Side-chain edits in a minibinder for a DUF302 domain-containing protein

Target, a DUF302 domain-containing protein: MNVDKIAVDRFRILSSRPFDAVVTALKSAVGQPDWNQFVRASQAAASASDFERVVQRGLGRTGFMLFAEFDLGAVLRRESKSDAPKSVRFLVGNPLIMREMVKHVPDAGSYAPVTILVDERPDGVHLSYDRMESYLLPYGNTEALAVARDLDAKITALLRDCAG

Starting binder: SADEAMADRMIASLLARAEAIKNGDFTEDERDDLGFRLIFSIIFYMAVVHFRLPAARRARNDAIVSRILDEIFEEGPDGKVRVKPKRRS

A model of the two together, with the target as the first chain:
């Protein structure tokens, strides 16, 4: 049994915008395809090129799509019967970007889709993301690191734009 | 081949996840989270290996994926896909 230790760099951006404004901005910047239609079109693809076109149509202007939104605040409010701070976990990604990392580093498949947390704190709304580059750094693969750096730059730009 | 072995492992993982969603004791929110992670995993399988397989293996795996989708997901009242409610015990 092996245990690997990975040092992770967490980006955190503080926003003075209202929580709902940040969430709306994030959701407007990423694709939100109809998943039934998206998966059916993916299955109907005759080639890798056709599949890639299906994915591209599902992306937002930032090159990402939203896979899931999990309202953590609502879960806490139901359990505690109190008004909890707003908190939402987003799963955001691009399967074609992920493919380019996994081709070189199979463990990259464990780190996608990217998780973004948006939550209210006493000092404002926090947006946070764990950098893919830091996950992949121990593997020493130049090609995968280049893809991860580009992914991190795009996610960071998305978070800055949402933060205002 | 290496691609076929990888596809077999990925398909087995998709089937295991689908069974866990169907049979597991999860809250509604947990089922939704697991379901959309399963969609990502299906798309990831297609991105990584599906189109490198021989045609017969692609057809077989498409049928498996279609069955998983039919078993796990439904169209909700708003026209959006959601994970089916757990069966009545």
């Amino acid at each position: 049994m092996n245990v690997d230790k990975i040092a992770v760099d967490r980006f955190r951006i503080l926003s003075s915008r209202p929580f709902d404004a940040v969430v709306t901005a994030l959701k407007s910047a990423v694709g939100q395809p109809d998943w039934n239609q998206f998966v059916r079109a993916s299955q109907a693809a005759a080639s890798a090129s056709d599949f890639e076109r299906v994915v591209q149509r599902g992306l937002g202007r930032t090159g990402f799509m939203l896979f899931a939104e999990f309202d953590l605040g609502a879960v806490l409010r139901r359990e505690s019967k109190s008004d909890a701070p707003k908190s939402v976990r987003f799963l955001v990604g691009n399967p074609l970007i992920m493919r380019e990392m996994v081709k070189h580093v199979p463990d990259a498949g464990s780190y996608a889709p990217v998780t973004i947390l948006v939550d209210e704190r006493p000092d404002g709304v926090h947006l946070s993301y764990d950098r893919m580059e830091s996950y992949l750094l121990p593997y020493g693969n130049t090609e995968a690191l280049a893809v991860a750096r580009d992914l991190d730059a795009k996610i960071t730009a998305l978070l800055r734009d949402c933060a205002g | 081949s290496a691609d076929e072995a990888m596809a077999d492992r990925m398909i087995a993982s998709l089937l295991a996840r689908a069974e866990a969603i169907k049979n597991g004791d999860f809250t509604e929110d947990e089922r939704d989270d697991l379901g959309f992670r399963l969609i990502f995993s299906i798309i990831f399988y297609m991105a990584v290996v599906h189109f490198r397989l021989p045609a017969a293996r692609r057809a077989r795996n498409d049928a498996i994926v279609s069955r998983i989708l039919d078993e796990i997901f439904e169209e909700g009242p708003d026209g959006k896909v959601r994970v089916k409610p757990k069966r009545r015990s």

All structures and outcomes here were computed predictions, and none was measured.

1. Ile43 to Leu, in the binder's second helix, was predicted to bind far better. Leucine kept the contacts with target Phe38 and Pro95 but traded Trp35 for Phe67. Binder Ile39 also reached target Phe67, binder Phe40 met target Gly93, and a backbone hydrogen bond joined binder Ala47 to target Arg99. Moving the side chain's branch away from the backbone probably helped the helix settle into this aromatic patch. This design became the template.

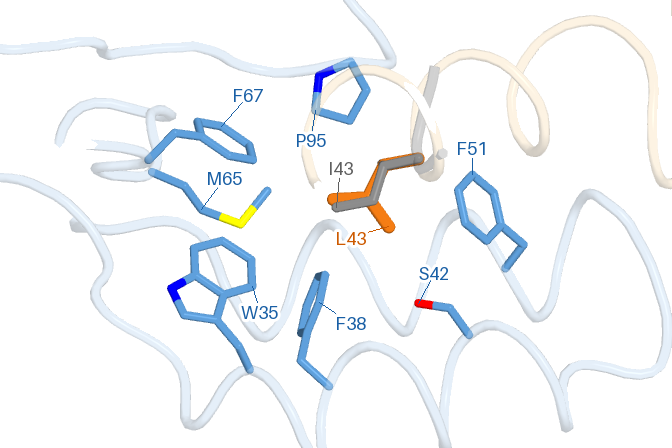
Ile43 to Leu, with the old side chain gray, the new one orange, and target residues including Trp35, Phe38, Phe67 and Pro95 blue. Here and below, any dashes link polar atoms that lie close in one sampled model; a bond that most other predictions lack is treated as absent in the text.

2. Phe36 to Leu, on the same helix, scored far below the template and was dropped. Like the ring, leucine lay against target Trp35, and it added Phe67 and Ala68. However, binder Asp29 and Asp33 lost their salt bridges to target Arg78 and Arg89, and binder Ile39 left target Phe67, suggesting a less favorable seating of the helix.

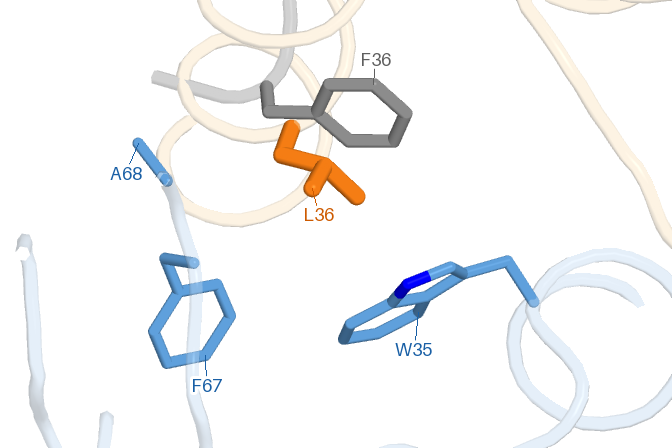
Phe36 to Leu beside target Trp35, Phe67 and Ala68.

3. Phe36 to Met together with Val81 to Met, in the second strand, left predicted binding about the same. Met36 touched target Phe67 as well as Trp35, while Met81 kept valine's partners, target Trp35 and Asn36. This step alone could not distinguish two neutral edits from opposing ones, and the template stayed.

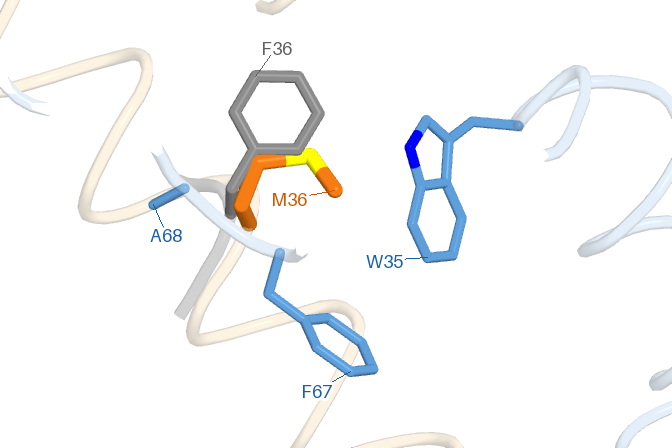
Phe36 to Met with target Trp35, Phe67 and Ala68.

4. With Phe36 to Ala, the design was expected to be a weaker binder. Alanine sat near target Phe67 and Ala68 but no longer reached Trp35. A methyl group presumably could not replace the ring's broad contact with that tryptophan, and Phe36 was retained.

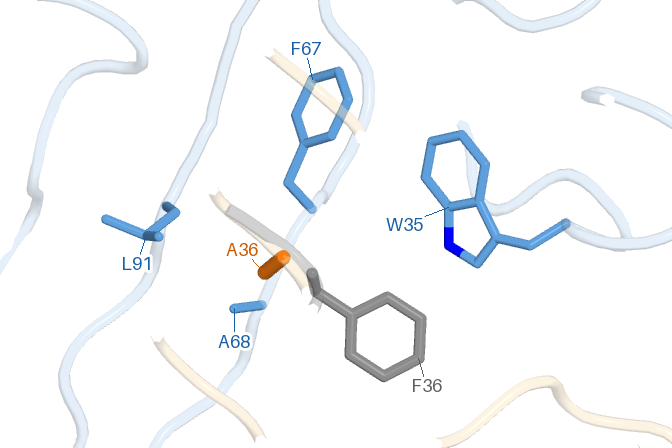
Phe36 to Ala among target Trp35, Phe67, Ala68 and Leu91.

5. Leu69 to Val, in the third helix, was predicted to weaken binding. Leucine had rested on target Val39, whereas the shorter valine only grazed Val39 and Gln43. Lost reach was a likely cause, perhaps along with valine's lower preference for helices. The edit was discarded.

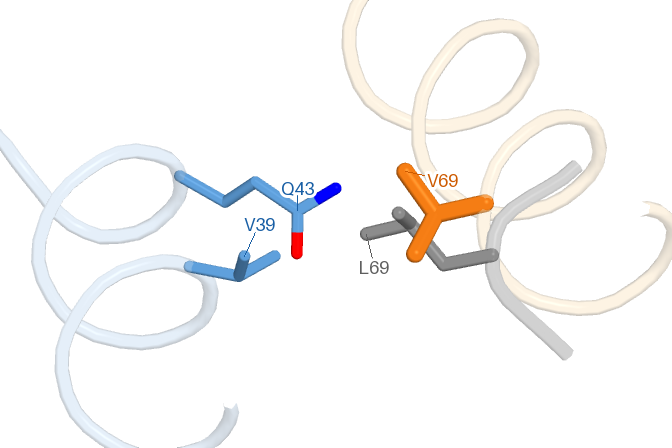
Leu69 to Val opposite target Val39 and Gln43.

6. Val81 to Met on its own scored above the template and was carried forward. Its partners were still target Trp35 and Asn36, which the longer, flexible side chain may have covered more closely. Elsewhere, binder Leu43 gained target Phe51, while binder Met46 and Asp62 lost target Gln43. Comparison with step 3 suggested that Met36 had cancelled the benefit there.

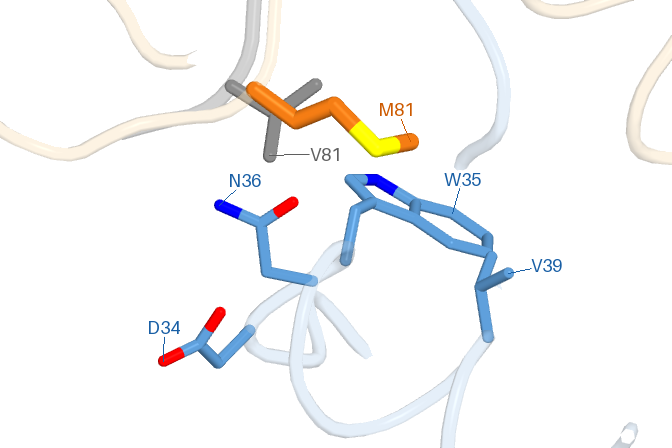
Val81 to Met near target Asp34, Trp35, Asn36 and Val39.

7. Asp29 to Met, in the second helix, was predicted to bind about as well as the template and was not kept. In this template the aspartate leaned on target Phe70. Methionine extended that contact to Asp71 and Val75, but covering more surface brought no evident advantage.

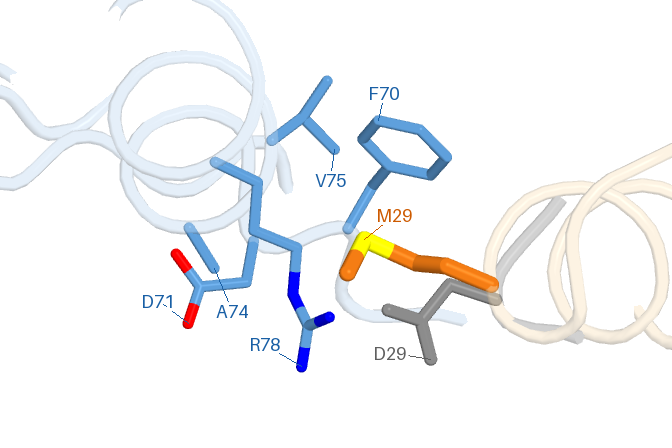
Asp29 to Met with target Phe70, Asp71, Val75 and Arg78.

8. Glu30 to Ala scored level with the template, which stayed in place. Both side chains touched target Phe70, so the glutamate's acidic end appeared to contribute little.

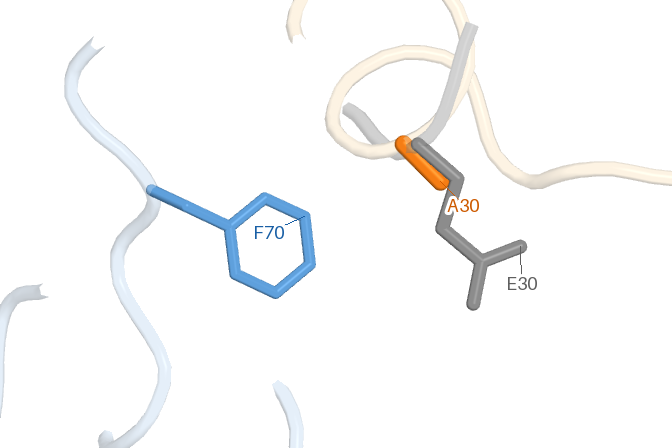
Glu30 to Ala next to target Phe70.

9. Phe36 to Trp made no real difference to predicted binding and was set aside. The larger ring held target Trp35 and added Phe67 and Ala68, while binder Glu30 lost target Phe70 and binder Leu69 lost target Val39. There seemed to be room for a bigger aromatic, with gains and losses balancing.

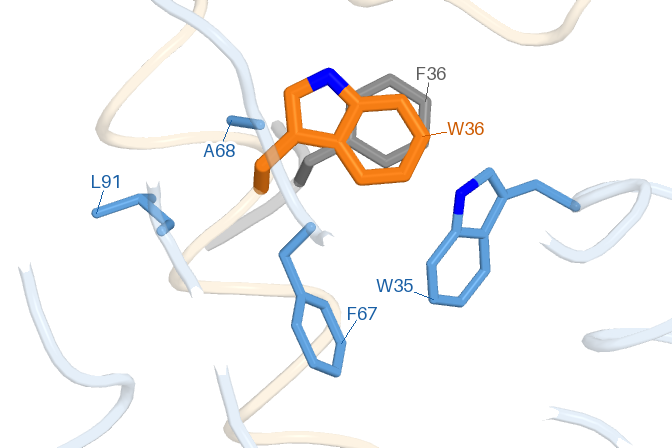
Phe36 to Trp among target Trp35, Phe67, Ala68 and Leu91.

10. Asp32 to Glu and Phe44 to Leu, both in the second helix, were together predicted to strengthen binding. Neither residue at position 32 had a lasting target contact, and Leu44 met target Met98 and Val102 as phenylalanine had. Binder Phe36, Phe40 and Leu69 gained target Phe67, Asn94 and Gln43, respectively. The smaller leucine may have let the helix sit closer, or glutamate may have stabilized it, but neither edit was tested alone. Both entered the template.

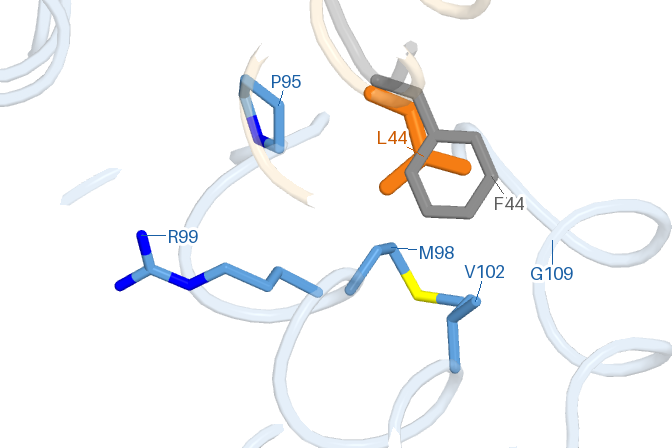
Phe44 to Leu with target Pro95, Met98, Arg99 and Val102.

11. Ala16 to Arg, in the first helix, plus Phe36 to Met scored about the same as the template, and neither was adopted. Position 16 had no persistent target partner before or after. Met36 preserved the ring's contacts with target Trp35 and Phe67, so methionine seemed a passable substitute in this setting.

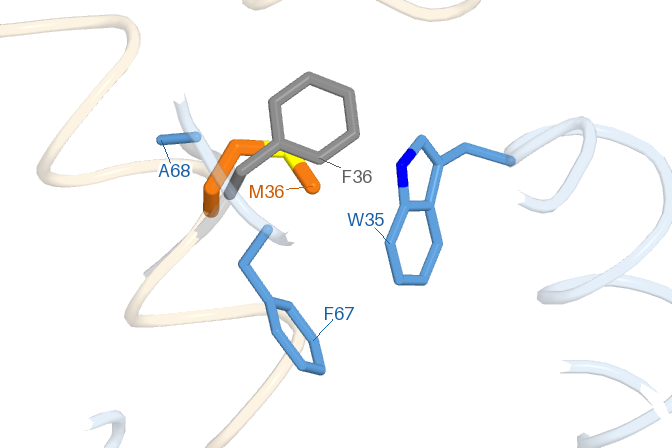
Phe36 to Met beside target Trp35, Phe67 and Ala68.

12. Phe51 to Trp, in a binder loop, gave a design expected to be an equally good binder. Either ring lay along the target loop from Ala45 to Ser47 and against Ala48 and the target's own Phe51. The extra bulk found no new partner, and phenylalanine stayed.

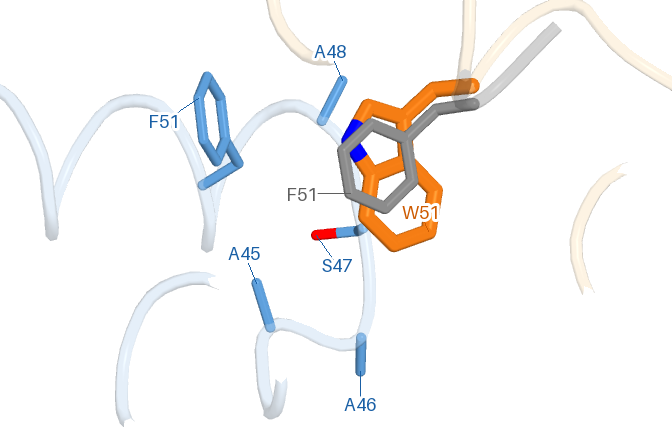
Binder Phe51 to Trp against target Ala45, Ala46, Ser47, Ala48 and Phe51.

13. Val48 to Ile, in the second helix, combined with Leu69 to His was predicted to bind no better or worse. Ile48 kept target Arg99 and Val102. His69 held target Val39 but lost Gln43, as did the hydrogen bond from binder Ser66. Set beside step 5, this hinted that reaching Val39 was the more important job at position 69. The template was unchanged.

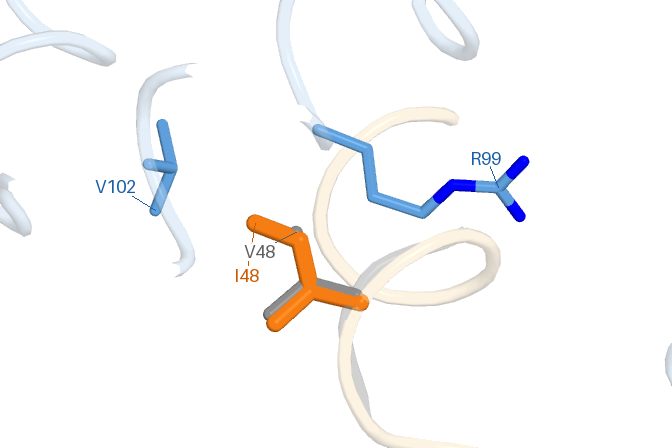
Val48 to Ile by target Arg99 and Val102.

14. Val48 to Tyr scored on a par with the template and was left out. Tyrosine reached target Lys103 in addition to Arg99 and Val102, and binder Ala47 formed a backbone hydrogen bond with target Arg99. The contacts did not explain why these additions brought no gain.

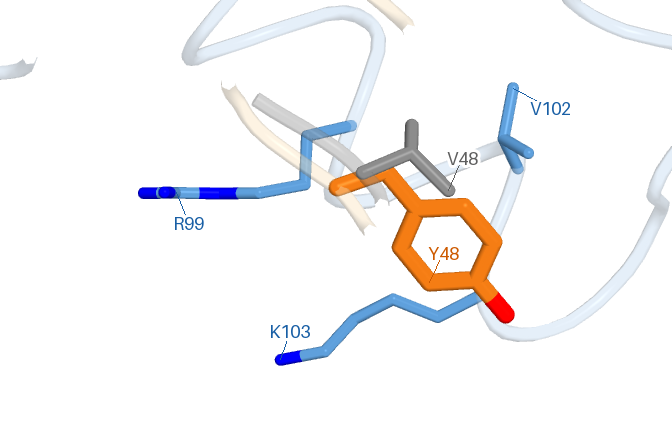
Val48 to Tyr by target Arg99, Val102 and Lys103.

15. Leu43 to Met neither strengthened nor weakened predicted binding, so leucine remained. Methionine kept target Phe38, Phe51 and Pro95 and exchanged Phe67 for Ser42. Direct contact with Phe67 thus looked dispensable here, and the result fitted the idea that isoleucine's early branch had been the handicap.

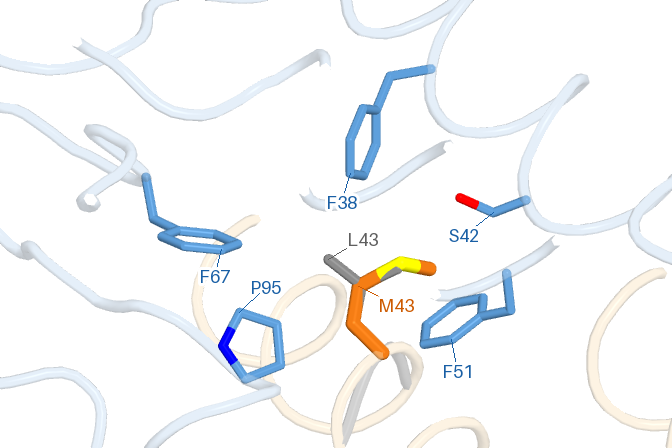
Leu43 to Met among target Phe38, Ser42, Phe51, Phe67 and Pro95.

16. Asp33 to Phe with Phe40 to Tyr, both in the second helix, scored much like the template and was not taken up. Phe33 replaced the salt bridge to target Arg89 with packing across Ala68, Glu69, Phe70, Arg89 and Leu91. Tyr40 stayed in phenylalanine's pocket but lost target Asn94 and Met98. New nonpolar contact may have offset the losses, though the two effects could not be separated.

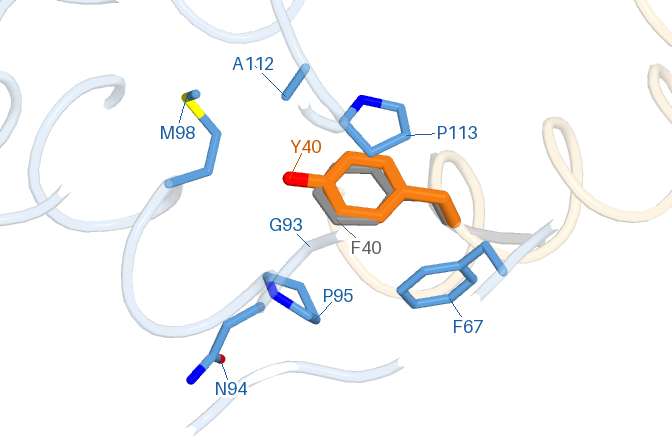
Phe40 to Tyr with target Phe67, Gly93, Asn94, Pro95, Met98, Ala112 and Pro113.

The best design was the template from step 10, carrying Asp32 to Glu, Ile43 to Leu, Phe44 to Leu and Val81 to Met. It was predicted to bind far better than the start, and its interface was modelled with confidence.

Final binder: SADEAMADRMIASLLARAEAIKNGDFTEDEREDLGFRLIFSILLYMAVVHFRLPAARRARNDAIVSRILDEIFEEGPDGKMRVKPKRRS

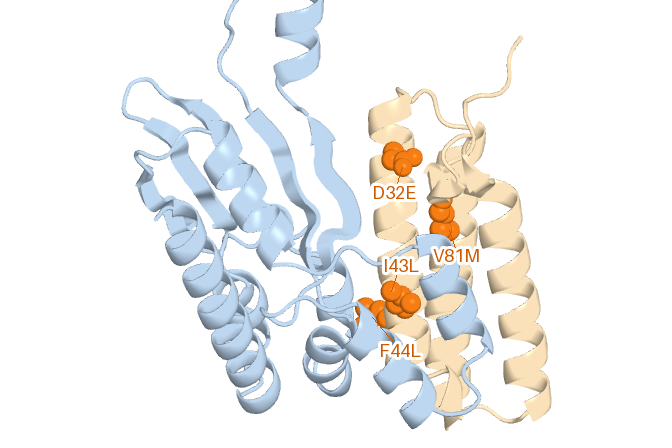
The final complex, with the target pale blue, the binder pale orange, and side chains that differ from the start as orange spheres.

The predictions favored a largely hydrophobic second helix laid across target Trp35, Phe38, Phe67, Pro95 and Met98. Binder position 43 did best with leucine or methionine, and position 36 with an aromatic ring against target Trp35, methionine being a less reliable option. Binder Phe40 filled the pocket around target Gly93 and Pro113, while binder Leu44, favored in combination with Glu32, covered target Met98 and Val102.

Around that core, the predictions favored methionine at binder position 81 and a side chain at 69 long enough to reach target Val39. Either aromatic tried at binder position 51 suited the target loop. The edits to avoid were isoleucine at 43, leucine or alanine at 36, and valine at 69. Larger side chains at 29, 48 and 51 were tolerated but did not improve predicted binding, even where they touched more of the target.